# Minibinder contacts with a Bro-N domain-containing protein from Bacteroidaceae

Target sequence: MYEQKQKVVNHPLFGEIQVSQGEKGNTLYRAATVAERIGISDYKSYVGKTIKSYSIKIPKVNGLGYTTKMPIKFVDEDGIRSMLLIVCEQKIHRAMKDYKTQLTKL

Starting binder: QKESKEEVMKKVRKKIRKLAEKKRPAVKKPSKKGRRKILKDLLSEALAIIYEAAIQNGVFSIEAILDYVVAYFKIYFKRLRKQ

Structure prediction before any mutation:
């Protein structure tokens, strides 16, 4: 049984990435791939919670040889920016000891 | 080929500098939730500029985007200390 062929595009930032089409004709990007390329180790704690996700059922052959449809999470461009923002906040937090002290001055 | 990588980076740096120098309303005692929102809004503004440039021109890596956003934050901190 074939692995389903997901459409793949060459994104300016991510290179080859699995995509799907949203209801408005907009491009959706596979959340796991975005997370891998951005460097988010626990993207599931964000995607589908604070970041809007789109679950698309993709046929997959399981370990018993049966084909099942598994929900695969995708994000839109706003979701990508939100995921990048998460990493920016983490990077700032690690790089600047007085980050929270500076926030009190706002 | 529209713009060189150097020209795109100059434009992005100029936009980020203007954003970092932008006057903002004084907030004497923001709540803890309010301070977090202010930070997220600032970072989101810088990220939108850098992300858009990367999509349109294809001249940035993810690491470069993150580095520019961190640099913006450092510039903002410098300005905050002088106020």
């Amino acid at each position: 049984m074939y692995e389903q062929k997901q459409k793949v595009v060459n994104h300016p930032l991510f290179g080859e990435i699995q995509v799907s089409q949203g209801e408005k004709g907009n491009t959706l990007y596979r959340a796991a791939t975005v997370a891998e390329r951005i460097g988010i180790s626990d993207y599931k704690s964000y995607v589908g919670k604070t970041i809007k996700s789109y679950s698309i059922k993709i046929p997959k052959v399981n370990g018993l040889g049966y084909t099942t449809k598994m929900p695969i999470k995708f994000v839109d461009e706003d979701g990508i920016r939100s995921m990048l923002l998460i990493v920016c906040e983490q990077k700032i937090h690690r790089a600047m000891k007085d980050y929270k002290t500076q926030l009190t001055k706002l | 080929q529209k713009e060189s990588k150097e020209e795109v980076m100059k434009k992005v740096r100029k936009k980020i500098r203007k954003l970092a120098e932008k006057k903002r309303p004084a907030v004497k005692k923001p709540s803890k939730k309010g301070r977090r929102k202010i930070l997220k809004d600032l970072l989101s503004e810088a990220l939108a500029i850098i992300y858009e440039a990367a999509i349109q021109n294809g001249v940035f890596s993810i690491e470069a985007i993150l580095d520019y956003v961190v640099a913006y934050f450092k510039i903002y901190f410098k300005r905050l200390r002088k106020q």

All structures here were computed, and every statement about binding comes from a prediction of interface quality, with nothing measured.

## Around the target's Leu13 and Glu77

The first design made the binder swaps Y51H and R81Q, and predicted binding was sharply reduced. Tyr51, in the binder's second helix, had rested against target Leu13, Glu77, Ile80, Arg81 and Leu84 and hydrogen-bonded to Glu77. The binder's own Arg81 had only grazed target Gln102. The variant could not be placed reliably, perhaps because the smaller histidine could not span the tyrosine's site.

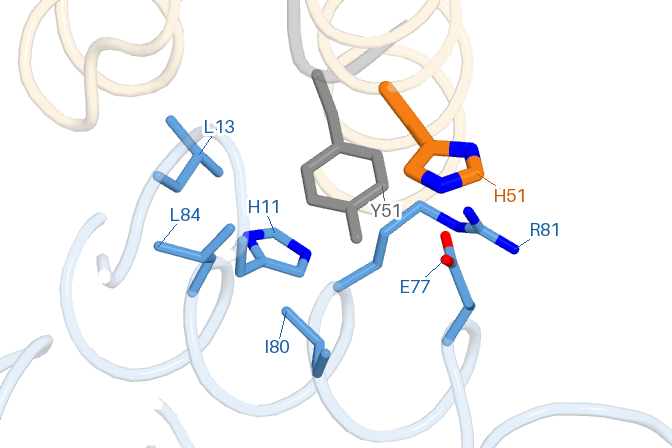
Y51H overlaid on the earlier pose, with the old side chain gray, the new one orange, and target His11, Leu13, Glu77, Ile80, Arg81 and Leu84 blue. Only one of the repeated predictions is pictured each time, with dashes for its possible hydrogen bonds; only those that persist from model to model count as bonds in the text.

With I55V, I62V and F77I, predicted affinity rose. Each smaller side chain kept its partners on the target: Val55 brushed His11 and Pro12, while in the third helix Val62 met Leu13 and Phe14, and Ile77 met Met96 and Gln102. Binder Ala54 lost target Leu13. These contacts do not explain the gain, but all three swaps were carried forward in the best design so far.

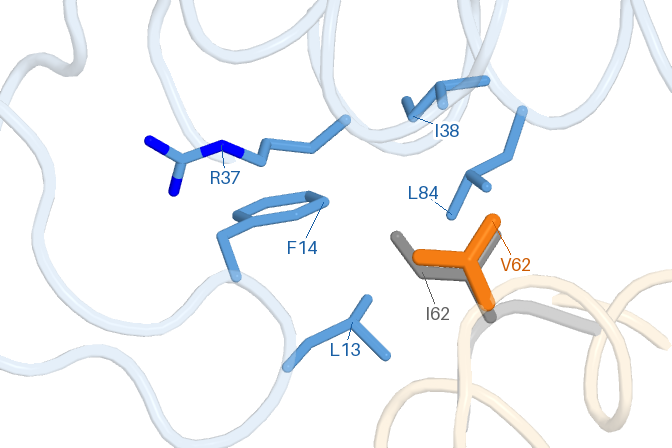
I62V beside target Leu13, Phe14, Arg37, Ile38 and Leu84.

## The target's long helix and its flanks

Combining L43F, F60V and I65W reduced predicted binding severely. Binder Leu43 had sat in the second helix against target Leu85, Cys88, Glu89 and Ile92. Binder Ile65 had leaned on target Leu13, which the loop residue Phe60 just reached. No dependable pose emerged, so crowding by the new rings at 43 and 65 remained only a possibility.

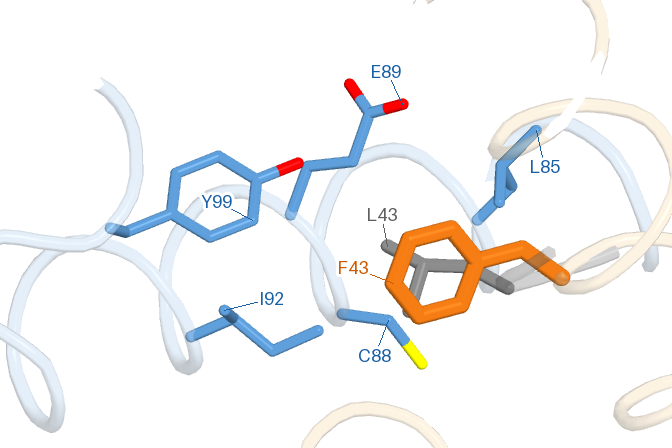
L43F with target Leu85, Cys88, Glu89, Ile92 and Tyr99.

Predicted affinity also fell steeply with L43H, I77M and R81N. Of the leucine's target partners, His43 kept only Ile92. Binder Met77 still met target Met96 and Gln102, and Asn81 skimmed Gln102 as the arginine had. A polar ring on a largely hydrophobic patch seemed the likeliest cause.

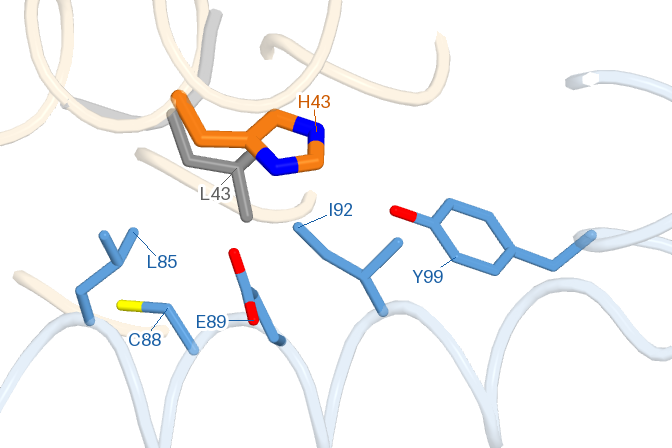
L43H near target Leu85, Cys88, Glu89, Ile92 and Tyr99.

The next design carried V62N, K74L and R81D, all in the third helix, and its predicted binding was greatly reduced. Asn62 left target Leu13 and Phe14 for Ile38. Leu74 added target Ala95 to the lysine's contact with Met96, and Asp81 lay loosely by target Tyr99. Withdrawing a nonpolar side chain from Leu13 and Phe14 was plausibly costly, though the other swaps may have contributed.

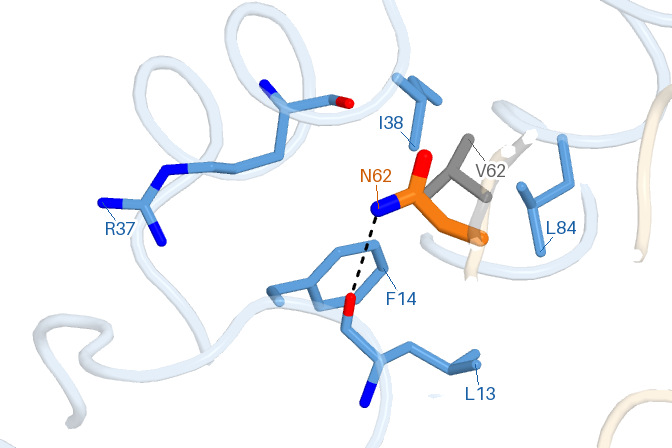
V62N among target Leu13, Phe14, Arg37, Ile38 and Leu84.

P30F, L43F and R81L together lowered predicted affinity. Phe43 retained the leucine's partners, and Leu81 reached target Lys105 and Leu106. In a binder loop, Phe30 lost the proline's faint contact with target Leu103. Binder Leu39 and Leu47 came away from target Tyr99 and Arg81, respectively, while binder Lys40 gained a salt bridge to target Glu89. This mixed exchange pointed to no single cause.

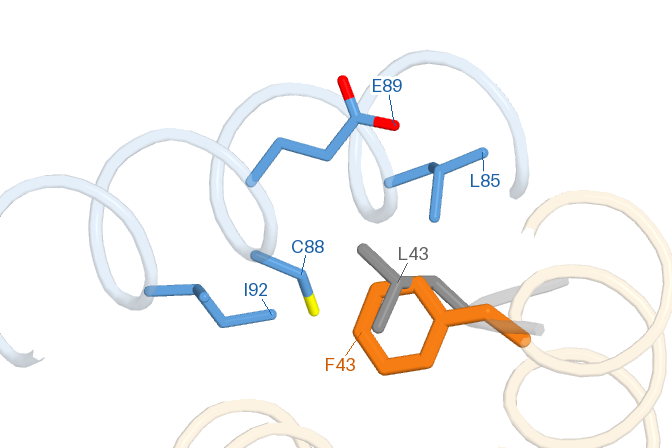
L43F against target Leu85, Cys88, Glu89 and Ile92.

When L43F was joined by L66V and I77M, predicted binding was again reduced. This time Phe43 missed target Cys88, which Val66 picked up from the third helix alongside Val87 and Lys91. Binder Met77 and Lys74 both lost target Met96, and binder Val62 lost target Leu13. The phenylalanine may have fitted less well than leucine, but it was never tried alone.

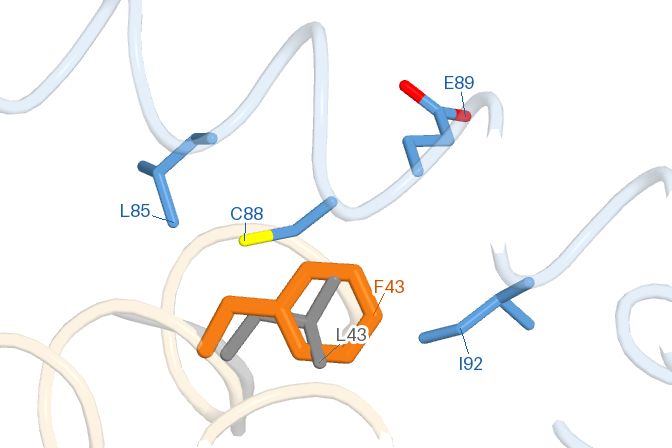
L43F and neighboring target residues Leu85, Cys88, Glu89 and Ile92.

## Along the binder's second helix

A large fall in predicted affinity followed Y51N, I77T and R81Y, and the binder found no trustworthy placement. Asparagine lacks the tyrosine's broad ring and its reach toward target Glu77, and threonine offers less nonpolar surface than isoleucine to target Met96. Either could have mattered, as could the new ring near target Gln102.

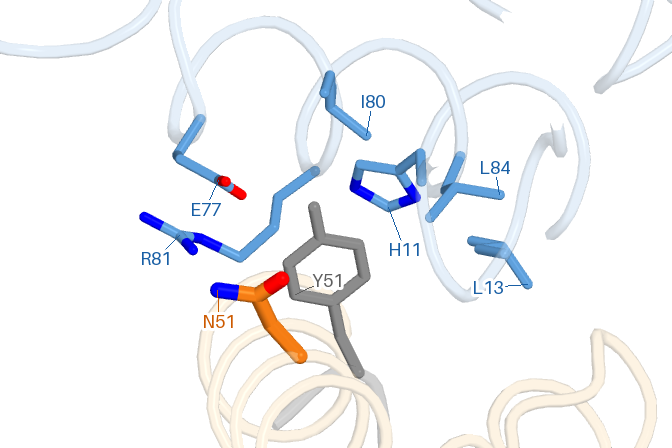
Y51N overlaid on the earlier pose, with target His11, Leu13, Glu77, Ile80, Arg81 and Leu84.

The pair L39M and L43E left predicted binding much reduced. Binder residue 39 shifted from target Tyr99 to Leu103. Glu43 hydrogen-bonded to target Tyr99 but gave up Leu85 and Cys88, and its negative charge sat close to that of target Glu89. Binder Phe73 also lost target Met96 and Tyr99. Repulsion and lost packing probably outweighed both the hydrogen bond and a new salt bridge from binder Lys40 to Glu89.

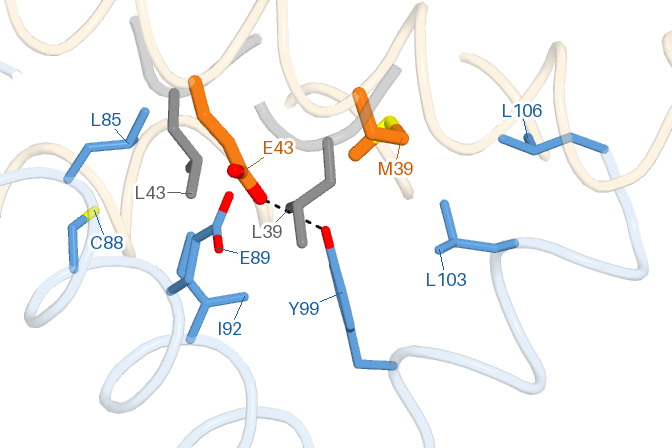
L43E and L39M with target Leu85, Cys88, Glu89, Ile92, Tyr99, Leu103 and Leu106.

For K40I, L47F and Y51D, predicted affinity fell heavily. Binder Lys40 had lain at the edge of target Leu85 and Glu89, and binder Leu47 against target Arg81, Leu84 and Leu85. The variant's pose was too uncertain to read. Aspartate would remove the ring at 51 and bring a like charge toward target Glu77, while phenylalanine might crowd the site at 47.

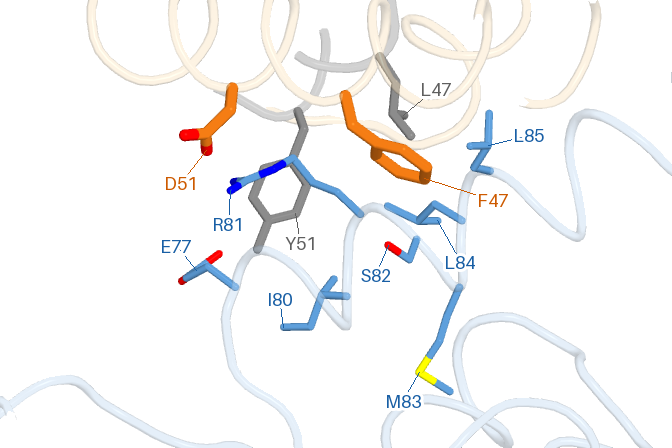
Y51D and L47F overlaid on the earlier pose, beside target Glu77 and Ile80 through Leu85.

## Near the target's Lys91, Tyr99 and Gln102

Predicted binding was essentially unchanged by E63D and R81K, which were not kept. In the third helix, the shorter Asp63 lost the glutamate's salt bridge to target Lys91, while Lys81 settled more closely on target Gln102. Binder Ile38 also gained target Leu106. Either the salt bridge mattered little or the new contacts offset its loss.

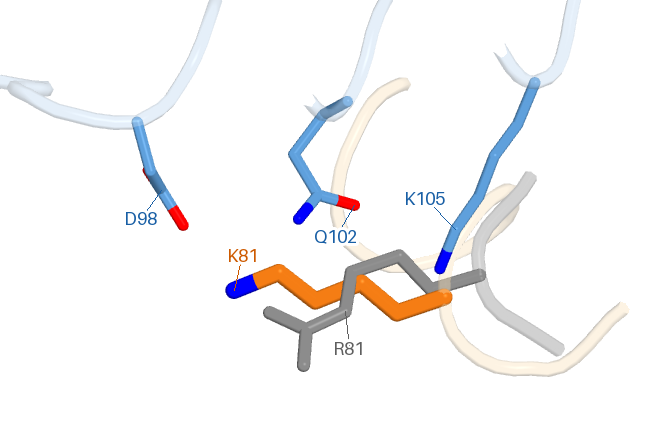
R81K near target Asp98, Gln102 and Lys105.

Swapping in L39E and R81S brought predicted affinity down. Neither new side chain held a lasting contact, leaving target Tyr99 without the binder's Leu39 and target Gln102 without its Arg81. Binder Asp67 also lost a salt bridge to target Lys91, although binder Lys40 gained one to Glu89. Trading a leucine on an aromatic ring for a charged group probably contributed.

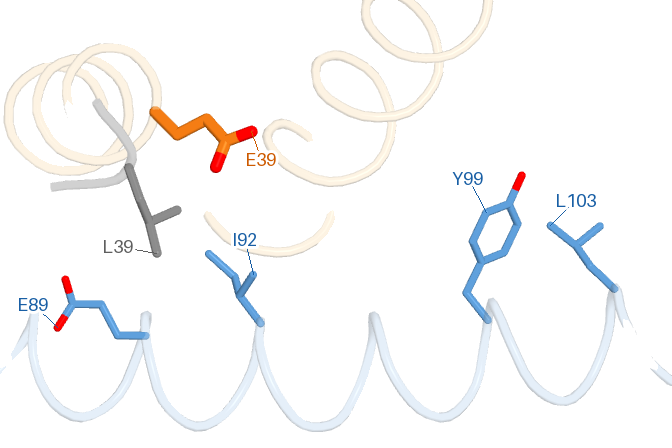
L39E with target Glu89, Ile92, Tyr99 and Leu103.

## The stretch from target Leu84 to Ile92

The design with S4N and L47V showed reduced predicted binding. Binder position 4 made no consistent target contact before or after. Val47 kept target Arg81 and Leu84 but fell short of Leu85. Binder Tyr51 gained a hydrogen bond to target His11, and binder Arg81 came near the like charge of target Lys105. The shorter side chain at 47 probably cost packing in this setting.

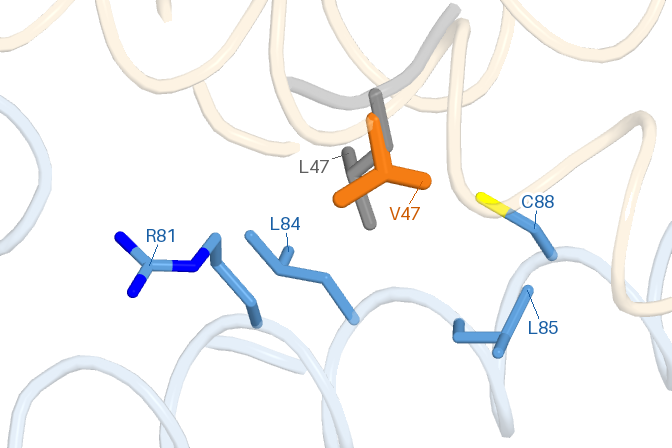
L47V facing target Arg81, Leu84, Leu85 and Cys88.

L66I and K74V improved predicted binding. Ile66 added target Leu84 and Cys88 to the leucine's Val87 and Lys91, and Val74 added target Ile92 to the lysine's Met96. Binder Leu47 traded target Arg81 for Cys88, and binder Tyr51 packed against and hydrogen-bonded to target His11. Fuller nonpolar coverage of the target helix was a reasonable explanation, and both swaps entered the best design so far.

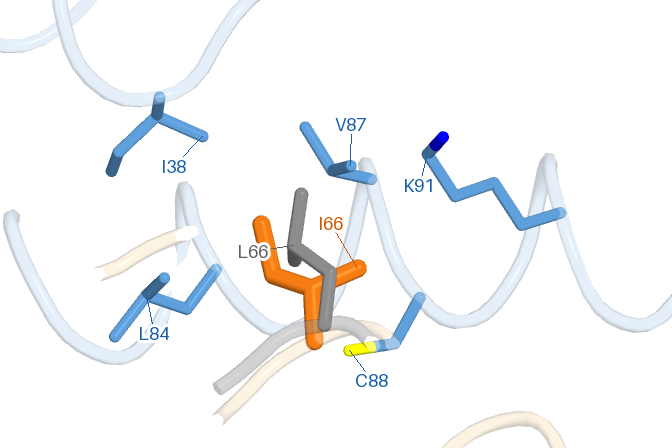
L66I among target Ile38, Leu84, Val87, Cys88 and Lys91.

Against that design, L43R, S61L and I66W caused a steep fall in predicted affinity. No credible complex was obtained. Arginine put a charge where binder Leu43 had covered target Leu85, Cys88 and Ile92, and tryptophan may have been too large for the site of Ile66. Ser61, in a binder loop, had made only glancing contact with target Leu13.

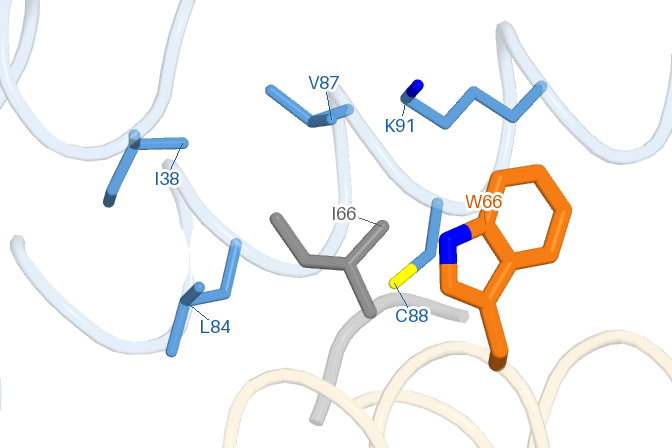
I66W overlaid on the earlier pose, with target Ile38, Leu84, Val87, Cys88 and Lys91.

Predicted binding was strongly reduced with L47N and A48L. Where the leucine had pressed on target Leu84, Leu85 and Cys88, Asn47 only brushed them. Leu48 made firmer contact with target Arg81 than the alanine had. That apparently could not make up for a polar amide on a nonpolar surface.

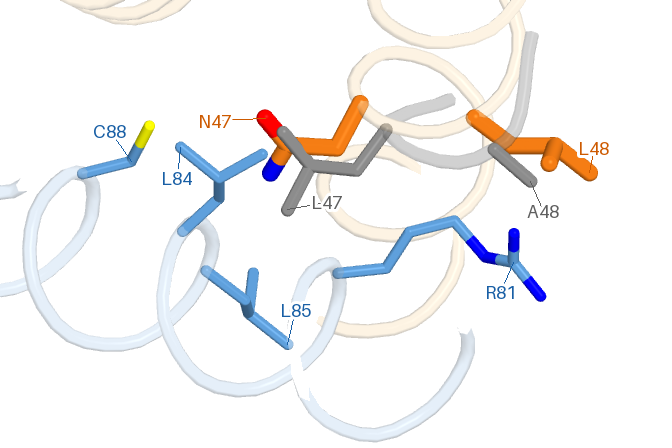
L47N and L47's neighbor swap A48L beside target Arg81, Leu84, Leu85 and Cys88.

With K40R, L47V and V70T, predicted affinity rose, and all three swaps were kept. Binder residue 40 moved from target Leu85 into a salt bridge with Glu89. Val47 retained only target Leu84, and Thr70, in the third helix, kept target Lys91 and Ile92 but lost Cys88. Binder Asp67 regained its salt bridge to Lys91. The charge pairs may have outweighed the thinner packing. Since L47V had also appeared in a design predicted to bind less well, valine could not be credited with the gain.

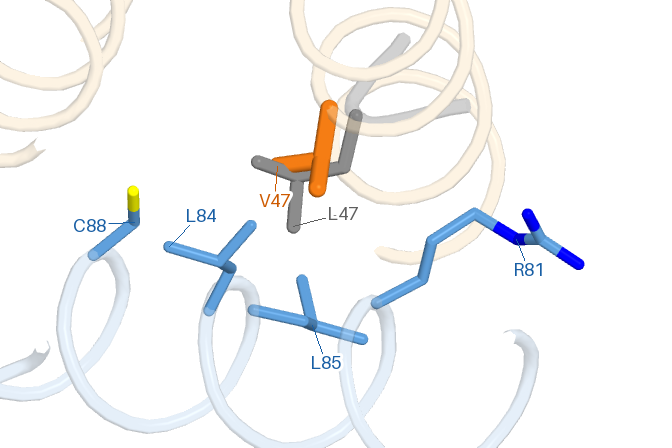
L47V with target Arg81, Leu84, Leu85 and Cys88.

## The whole interface

The best design overall carried K40R, L47V, I55V, I62V, L66I, V70T, K74V and F77I. Its interface was modelled with confidence, and its predicted binding was greatly improved over the start.

Final binder: QKESKEEVMKKVRKKIRKLAEKKRPAVKKPSKKGRRKILRDLLSEAVAIIYEAAVQNGVFSVEAIIDYVTAYFVIYIKRLRKQ

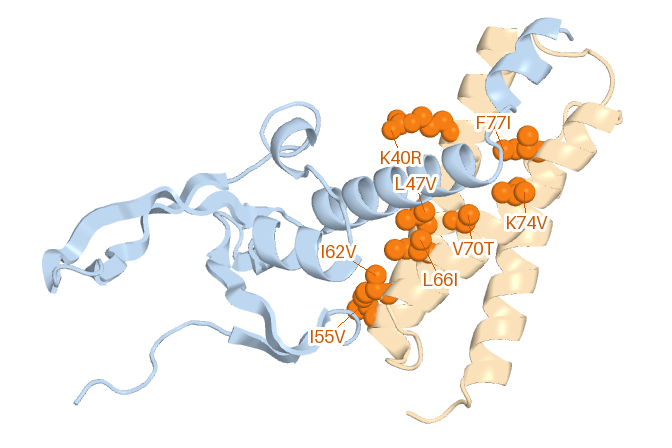
The final complex, with the target pale blue, the binder pale orange and the side chains changed from the start as orange spheres.

The predictions favored two binder helices covering the target's hydrophobic strip from Leu13 and Phe14, through Leu84, Leu85, Cys88 and Ile92, to Met96. Swaps always came in groups, so each preference is an inference.

At binder position 51, they favored tyrosine, whose ring packed broadly while it hydrogen-bonded to target His11 and Glu77. At 43 they favored leucine, as every design with phenylalanine, histidine, glutamate or arginine there had lower predicted affinity. Position 47 accepted leucine or, depending on the accompanying swaps, valine.

On the third helix, compact branched side chains were preferred: Val62 and Ile65 by target Leu13, Ile66 across target Leu84 to Lys91, and Val74 and Ile77 on target Met96. Binder Val69, Thr70 and Phe73 filled in around target Cys88 and Ile92.

Charges suited the edges, with binder Arg40 opposite target Glu89 and binder Asp67 opposite target Lys91, though salt bridges did not rescue designs that had lost much packing. Binder position 81, by target Gln102, tolerated arginine or lysine.

The predictions argued against replacing the binder's Tyr51 with a smaller polar residue, putting strongly polar side chains at 39, 43, 47 or 62, or placing an acid beside target Glu89. More tentatively, they disfavored bulky rings at binder positions 47, 65 and 66.